Interviewer: The target is a bacterial NADH:ubiquinone oxidoreductase 30kDa subunit domain-containing protein, with this sequence: MNRDELAKYLLDKFPDTLELLETGKAEPFFLLKKPDGLVEFCRAIRDDVELRMDYLCQMCGVDTGENFEVVYSVASVKKRYRFDFKFPLPYNKAEIDSVQTVWAGANWFERETWELYGINVRNHGNLTRFLLPDNWDQGFPMRKDWDAPDFKRLPEV

The starting minibinder is: GSRELLRRAYGNPDLTDEEAARAVREIDPEDLIEERGFGRAFLFVLFRAARADPESFALLRRFLREYKRRYQ

Computed backbone of the complex, before any changes:
Amino acid sequence: MNRDELAKYLLDKFPDTLELLETGKAEPFFLLKKPDGLVEFCRAIRDDVELRMDYLCQMCGVDTGENFEVVYSVASVKKRYRFDFKFPLPYNKAEIDSVQTVWAGANWFERETWELYGINVRNHGNLTRFLLPDNWDQGFPMRKDWDAPDFKRLPEV
Amino acid sequence: GSRELLRRAYGNPDLTDEEAARAVREIDPEDLIEERGFGRAFLFVLFRAARADPESFALLRRFLREYKRRYQ
Repeated sequence: MNRDELAKYLLDKFPDTLELLETGKAEPFFLLKKPDGLVEFCRAIRDDVELRMDYLCQMCGVDTGENFEVVYSVASVKKRYRFDFKFPLPYNKAEIDSVQTVWAGANWFERETWELYGINVRNHGNLTRFLLPDNWDQGFPMRKDWDAPDFKRLPEV
Repeated sequence: GSRELLRRAYGNPDLTDEEAARAVREIDPEDLIEERGFGRAFLFVLFRAARADPESFALLRRFLREYKRRYQ
């Protein structure tokens, strides 16, 4: 399937779940309207014989200033399909289900997302820091309200 | 030089994310990573830049990986 056929297939297959976003990007980009069904959706696109979305290319958080968003980029290695999807998270309920049972490669992206934004990842099993410096005590630095308490200790030039 | 540019950005309490991104584009990370203190100060500016700029986020990941490799 080409880009437009892939987008149509996805909308036809998931009509109550996906909304196509008009972004001008080369790959189709969707809003996932039912984020509570994230794991089920991810498993469905992996196991669909026409899709076979077997590779998680990227996952990241975004702080918009009004809410978080989580963005996933997925691919089929064999069929050479690619598309992205996202959903918002309220600041006061900033948590997602782990998709490790769908793509083992999600593990490190989910840790990164937690470490940088403080978005909880349910059923992850190992939310520990690996990217930030040792003994990091400066909170979640990718949040828009992040303040840098260590500014009192400016390095010498 | 990059250390002077970093000092100006790091020391600016009114630094916007967009200003941080512009400063990061003028800075050579190699001049900063060689000393832990400059590397740490660059991280503060880089976190701000990365909120506004995808290229700065890509740099943030690479710089953090190198920082940990060097100082861990």

Every structure and binding outcome here comes from computation rather than experiment.

The first variant puts L64→I in the binder's helix 5. What happens?

Designer: Predicted binding is far weaker. The leucine rests against target L131 and L132, whereas the isoleucine variant has no reliable placement on the target. The two side chains are equal in size, so branching next to the backbone may spoil the fit. The starting design remains the template, the best design so far, on which each variant is built.

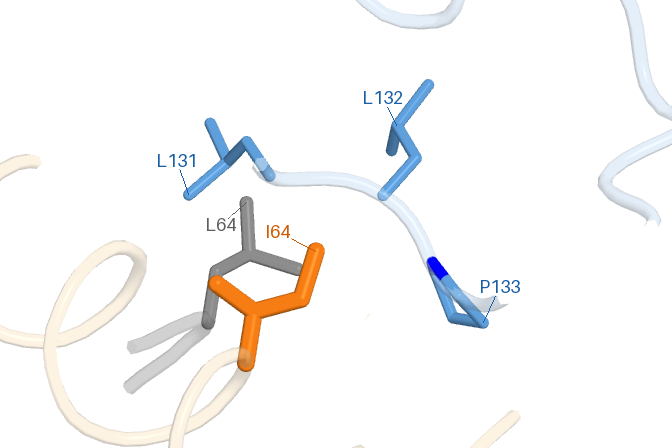
L64→I is shown with the old side chain in gray, the new one in orange, and target L131, L132 and P133 in blue. Dashes in these pictures mark polar contacts in a single prediction; the discussion ignores those that don't recur across predictions.

Interviewer: What about Y10→K, in helix 1?

Designer: It is predicted to be harmless, though no gain, so the template keeps tyrosine. The ring lies against target F151 and L154, while lysine only grazes F151. That packing appears dispensable.

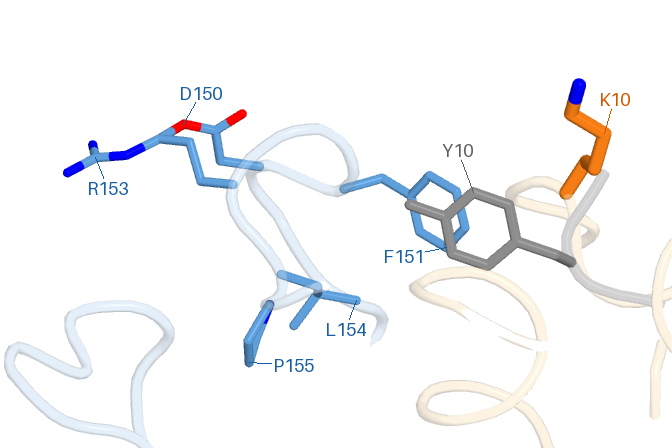
Y10→K is shown near target F151 and L154.

Interviewer: How does F47→R, in helix 4, fare?

Designer: Predicted affinity falls sharply. The phenylalanine sits among target L132, W136, P141 and W146, and with arginine no dependable complex emerges. A charged group is probably a poor match for this hydrophobic pocket.

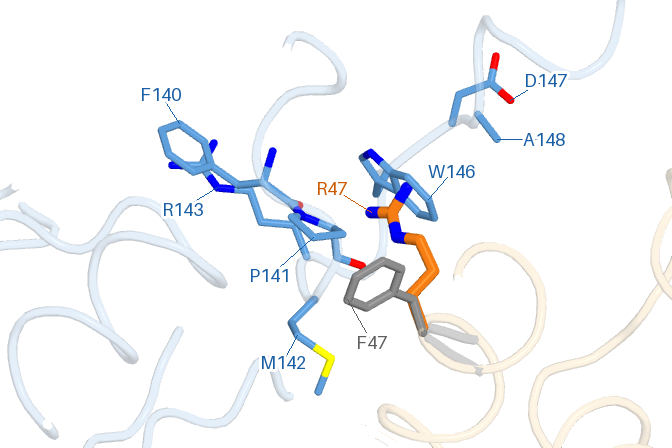
F47→R is laid onto the template's pose, near target P141, M142 and W146.

Interviewer: And A50→M, in the same helix?

Designer: It is predicted to be very harmful. The alanine's methyl group meets target M142, and the methionine variant cannot be placed with confidence. There may be no room for a longer side chain.

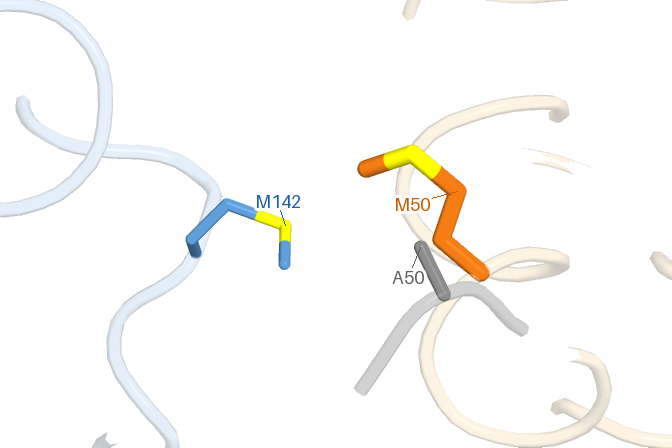
A50→M is shown beside target M142.

Interviewer: What does A50→D do?

Designer: This variant also underperforms badly in silico, with no trustworthy binding arrangement. Aspartate is larger than alanine and would bring a charge against the nonpolar target M142. Either could matter, and the template keeps alanine.

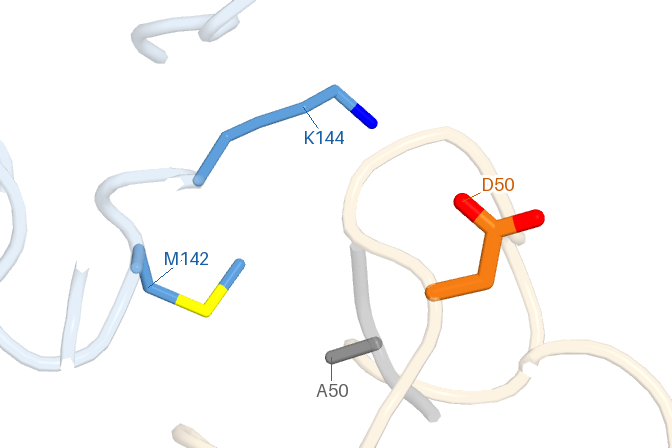
A50→D is overlaid on the template's pose, with target M142 and K144.

Interviewer: Back in helix 5, what comes of K68→F?

Designer: Predicted binding is weaker. The lysine lies along target F130 and L131 and hydrogen-bonds to the backbone of L132. Phenylalanine cannot make that bond and leans on target P133 instead. Although binder R40 gains a hydrogen bond to the target's D150 backbone, binder F47 loses target L132 and W136, and binder F44 loses target A148. The disturbance seems to spread into the hydrophobic core.

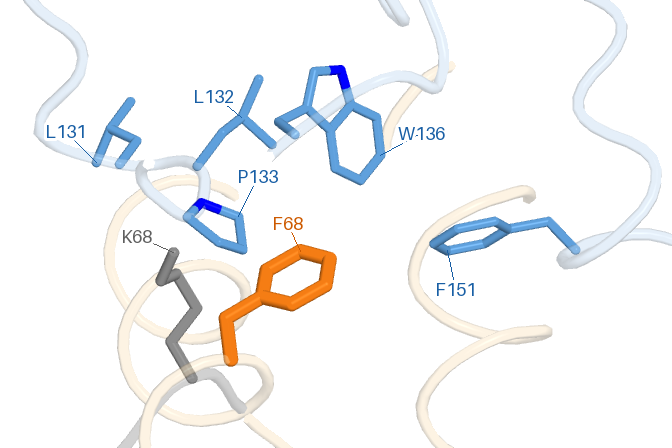
K68→F is shown near target L131, L132 and P133, with the old binder laid onto the new pose.

Interviewer: What is the result of G37→E/F44→Y, both in helix 4?

Designer: Predicted affinity rises, and this becomes the template. Glutamate settles against target P155, which glycine only brushes. The ring at binder position 44 keeps target W146 and A148 and trades F151 for W136. Binder R7 also gains a hydrogen bond to the target's P155 backbone. Replacing glycine may steady the helix, and tyrosine adds a polar tip while staying aromatic, but neither substitution can be credited alone.

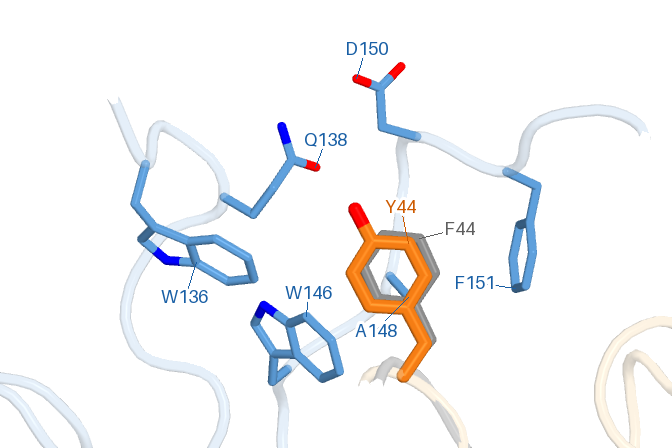
F44→Y is shown among target W136, W146, A148 and F151.

Interviewer: How does F57→R, in helix 5, compare with that template?

Designer: It is predicted to destabilize the complex. Phenylalanine covers target L116 and M142, while arginine hydrogen-bonds to target Y117 and the backbone of target G61. In this template, the polar bonds apparently do not repay the lost packing.

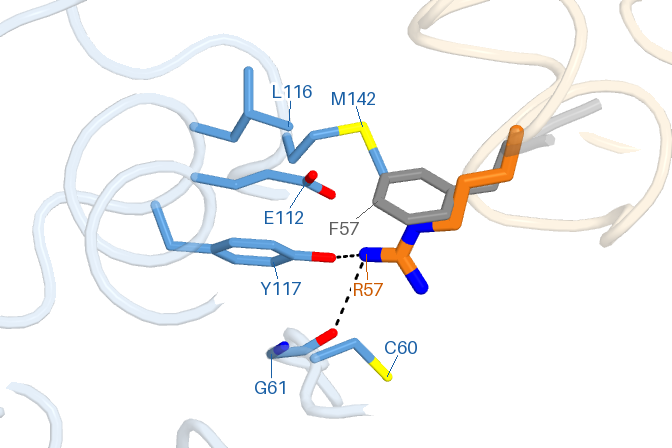
F57→R is shown with target G61, L116, Y117 and M142.

Interviewer: And R40→K, in helix 4?

Designer: Predicted affinity holds about level, and the template keeps arginine. It forms a salt bridge with target D150 but also sits near the positive target K152. Lysine makes only glancing contact with D150, so losing an attraction and a repulsion together may even out.

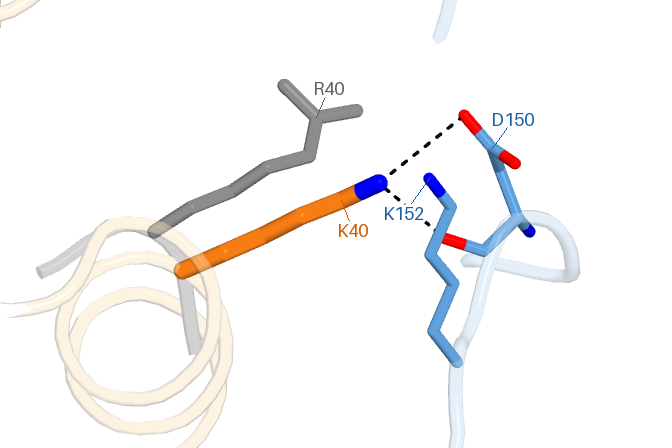
R40→K is shown near target D150 and K152.

Interviewer: What happens with K68→W?

Designer: Predicted binding is much weaker. In this template the lysine runs along target L131, L132 and P133, bonds to the L132 backbone and forms a salt bridge with D134. Tryptophan rests on target P133 and W136 without those polar links. Binder F47 also loses target L132, so a bulky ring here again seems to unsettle the core.

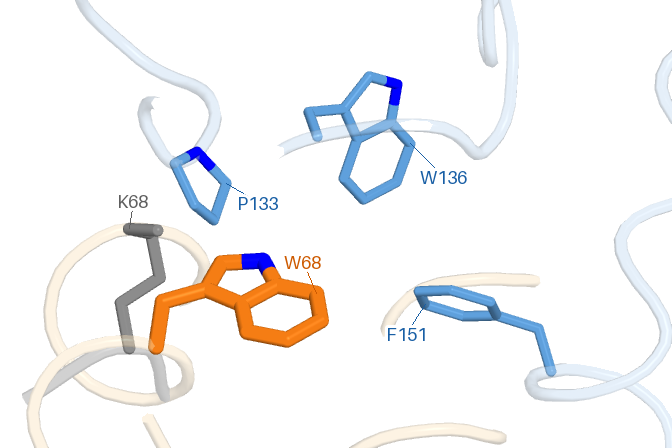
K68→W is shown by target P133 and W136, with the old binder superimposed on the new pose.

Interviewer: Where does A50→I land?

Designer: Predicted affinity falls steeply. Alanine fits against target M142, but isoleucine leaves the binder without a convincing position. Taken with methionine and aspartate, this suggests a tight limit on size, whatever the polarity.

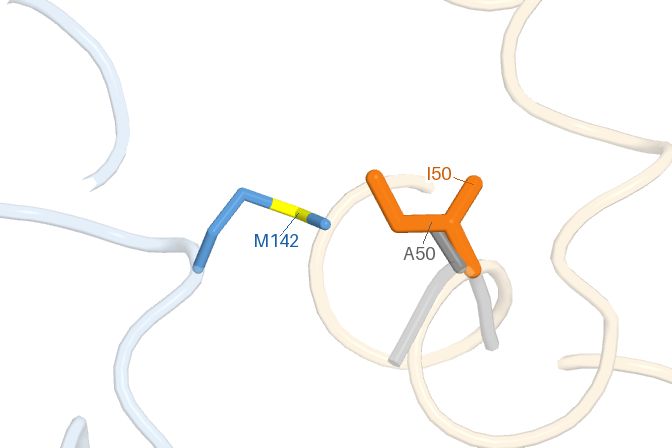
A50→I is shown next to target M142.

Interviewer: What about Y67→V, in helix 5?

Designer: The substitution is predicted to be harmful. Tyrosine reaches target P133, while valine makes no lasting contact. Neighbouring binder K68 also loses its packing along target L131 to P133, so the ring may help hold this end of the helix against the loop.

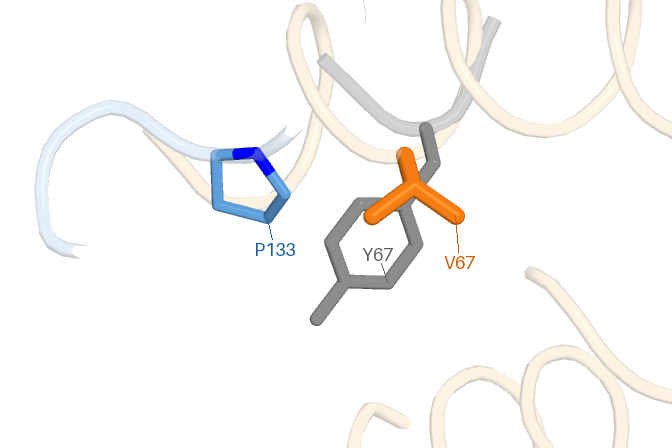
Y67→V is shown with target P133.

Interviewer: How does the pair Y10→F/L64→Y do?

Designer: It underperforms by a wide margin in silico and yields no reliable complex. In the template, binder Y10 touches target F151 and L154 and bonds to the K152 backbone, while binder L64 meets target L131 and L132. Crowding at position 64 is the likelier cause, given its sensitivity to isoleucine, but this variant does not separate the substitutions.

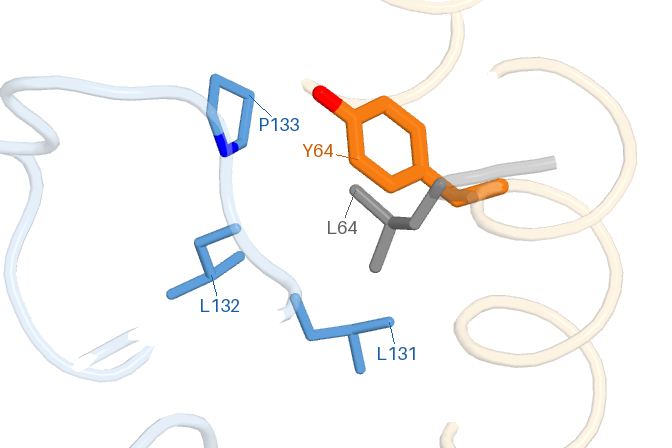
L64→Y is laid onto the template's pose, beside target L131, L132 and P133.

Interviewer: And Y10→W by itself?

Designer: Predicted binding is essentially unchanged, and the template stays. Tryptophan keeps the contacts with target F151 and L154 but drops the hydrogen bond to the K152 backbone, which suggests that bond is not essential.

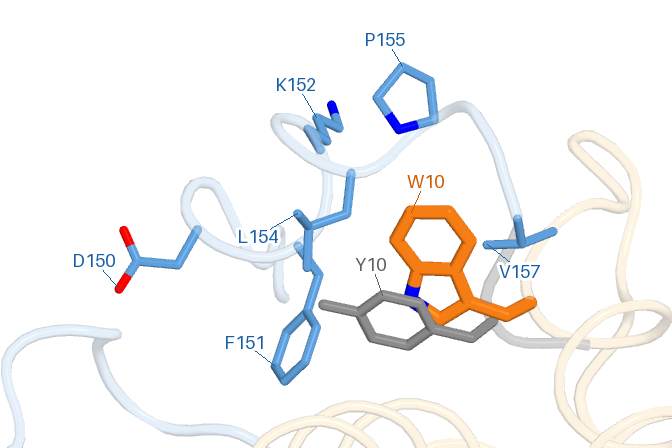
Y10→W is shown with target F151, K152 and L154.

Interviewer: What does Y10→I give?

Designer: It outperforms the template in silico and takes its place. Isoleucine lies against target K152 and L154, giving up F151 and the backbone bond, and binder Y44 gains contact with target K152. Since lysine and tryptophan make little difference, a compact nonpolar side chain may let this target segment settle more closely.

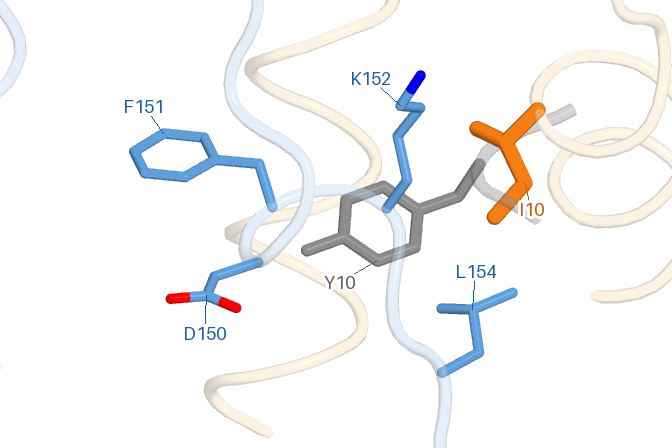
Y10→I is shown near target F151, K152 and L154.

Interviewer: What follows from R40→I/K68→R?

Designer: Predicted affinity falls. Isoleucine touches target F151, as binder R40 does in this template. Arginine at position 68 preserves the bonds to the target's F130 and L132 backbone and the D134 salt bridge, but its packing shifts from L132 and P133 toward F130. Binder R7 also loses target V157. These modest changes do not clearly explain the result or single out either substitution.

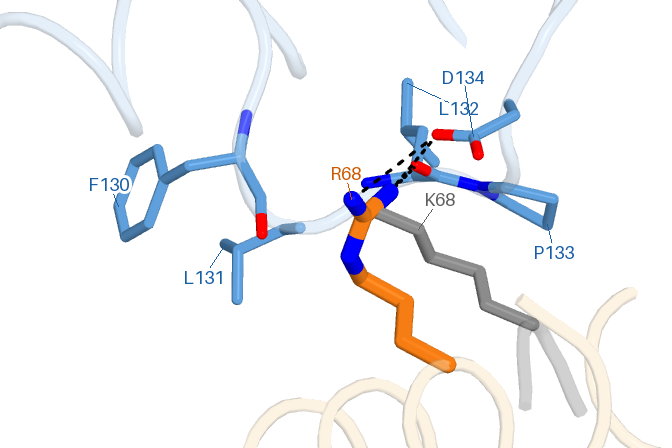
K68→R is shown along target F130 through D134.

Interviewer: How does F57→R fare on the template that carries I10?

Designer: Here it is predicted to be harmless, with no gain, so phenylalanine stays. Arginine again exchanges packing against target L116 and M142 for bonds to Y117 and the G61 backbone, but now adds a salt bridge with target E112. That may explain why it breaks even this time.

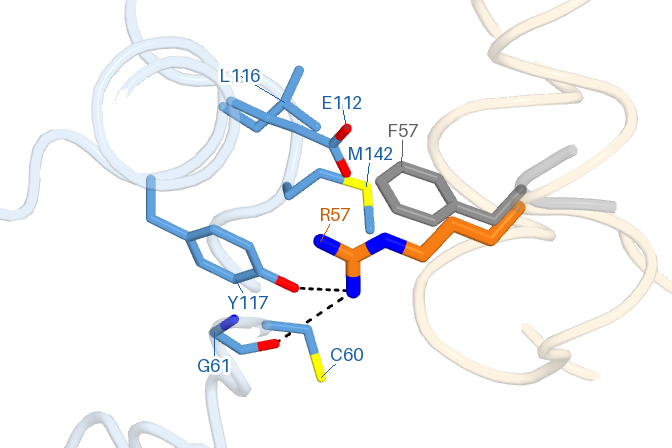
F57→R is shown with target G61, E112, L116 and Y117.

Interviewer: And F38→Y, in helix 4?

Designer: It is predicted to stabilize the complex and is carried forward. Both rings lie against target L154 and P155, and the hydroxyl shows no new bond to the target. Binder I10 and K68 even lose packing against target L154 and L132, respectively, so the contacts do not account for the gain.

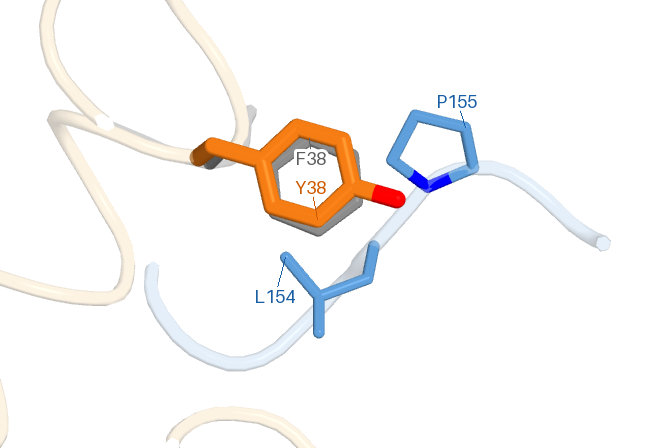
F38→Y is shown beside target L154 and P155.

Interviewer: Which design comes out best overall?

Designer: The one carrying Y10→I/G37→E/F38→Y/F44→Y, whose predicted binding is far stronger than the starting design's, with a confidently modelled interface. Its sequence is: GSRELLRRAIGNPDLTDEEAARAVREIDPEDLIEEREYGRAFLYVLFRAARADPESFALLRRFLREYKRRYQ

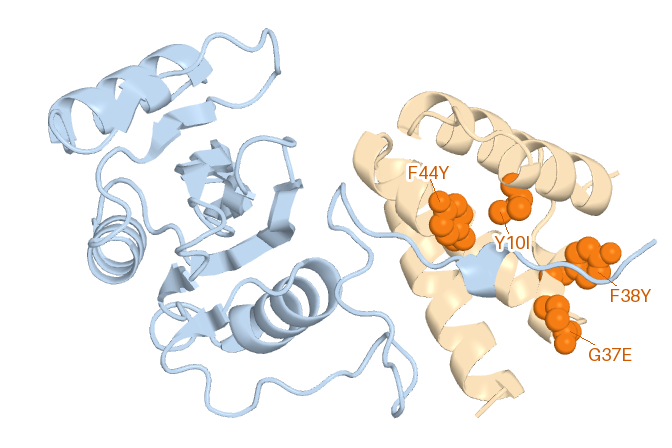
The whole final complex is shown with the target in pale blue, the binder in pale orange and the side chains that differ from the start as orange spheres.

Interviewer: So what does this target want from a binder?

Designer: The predictions favor a closely fitted hydrophobic core. Binder F47 fills the pocket formed by target L132, W136, P141, M142 and W146, a small A50 sits against target M142, and binder L64 meets target L131 and L132. Nearby, they favor lysine at binder position 68, bonding to the target's loop backbone and D134, with tyrosine beside it at 67. Binder F57 covers target L116 and M142, where arginine at best breaks even. Binder D17 and R61 form salt bridges with target K144 and E112, though no variant tests them.

Along the target's C-terminal stretch, the predictions favor a compact I10, tyrosine at 38, and E37 together with Y44. Binder position 10 accepts varied side chains, and position 40 accepts lysine. The things to avoid are arginine at 47, side chains larger than alanine at 50, isoleucine and probably tyrosine at 64, shortening 67 to valine, and aromatic rings at 68.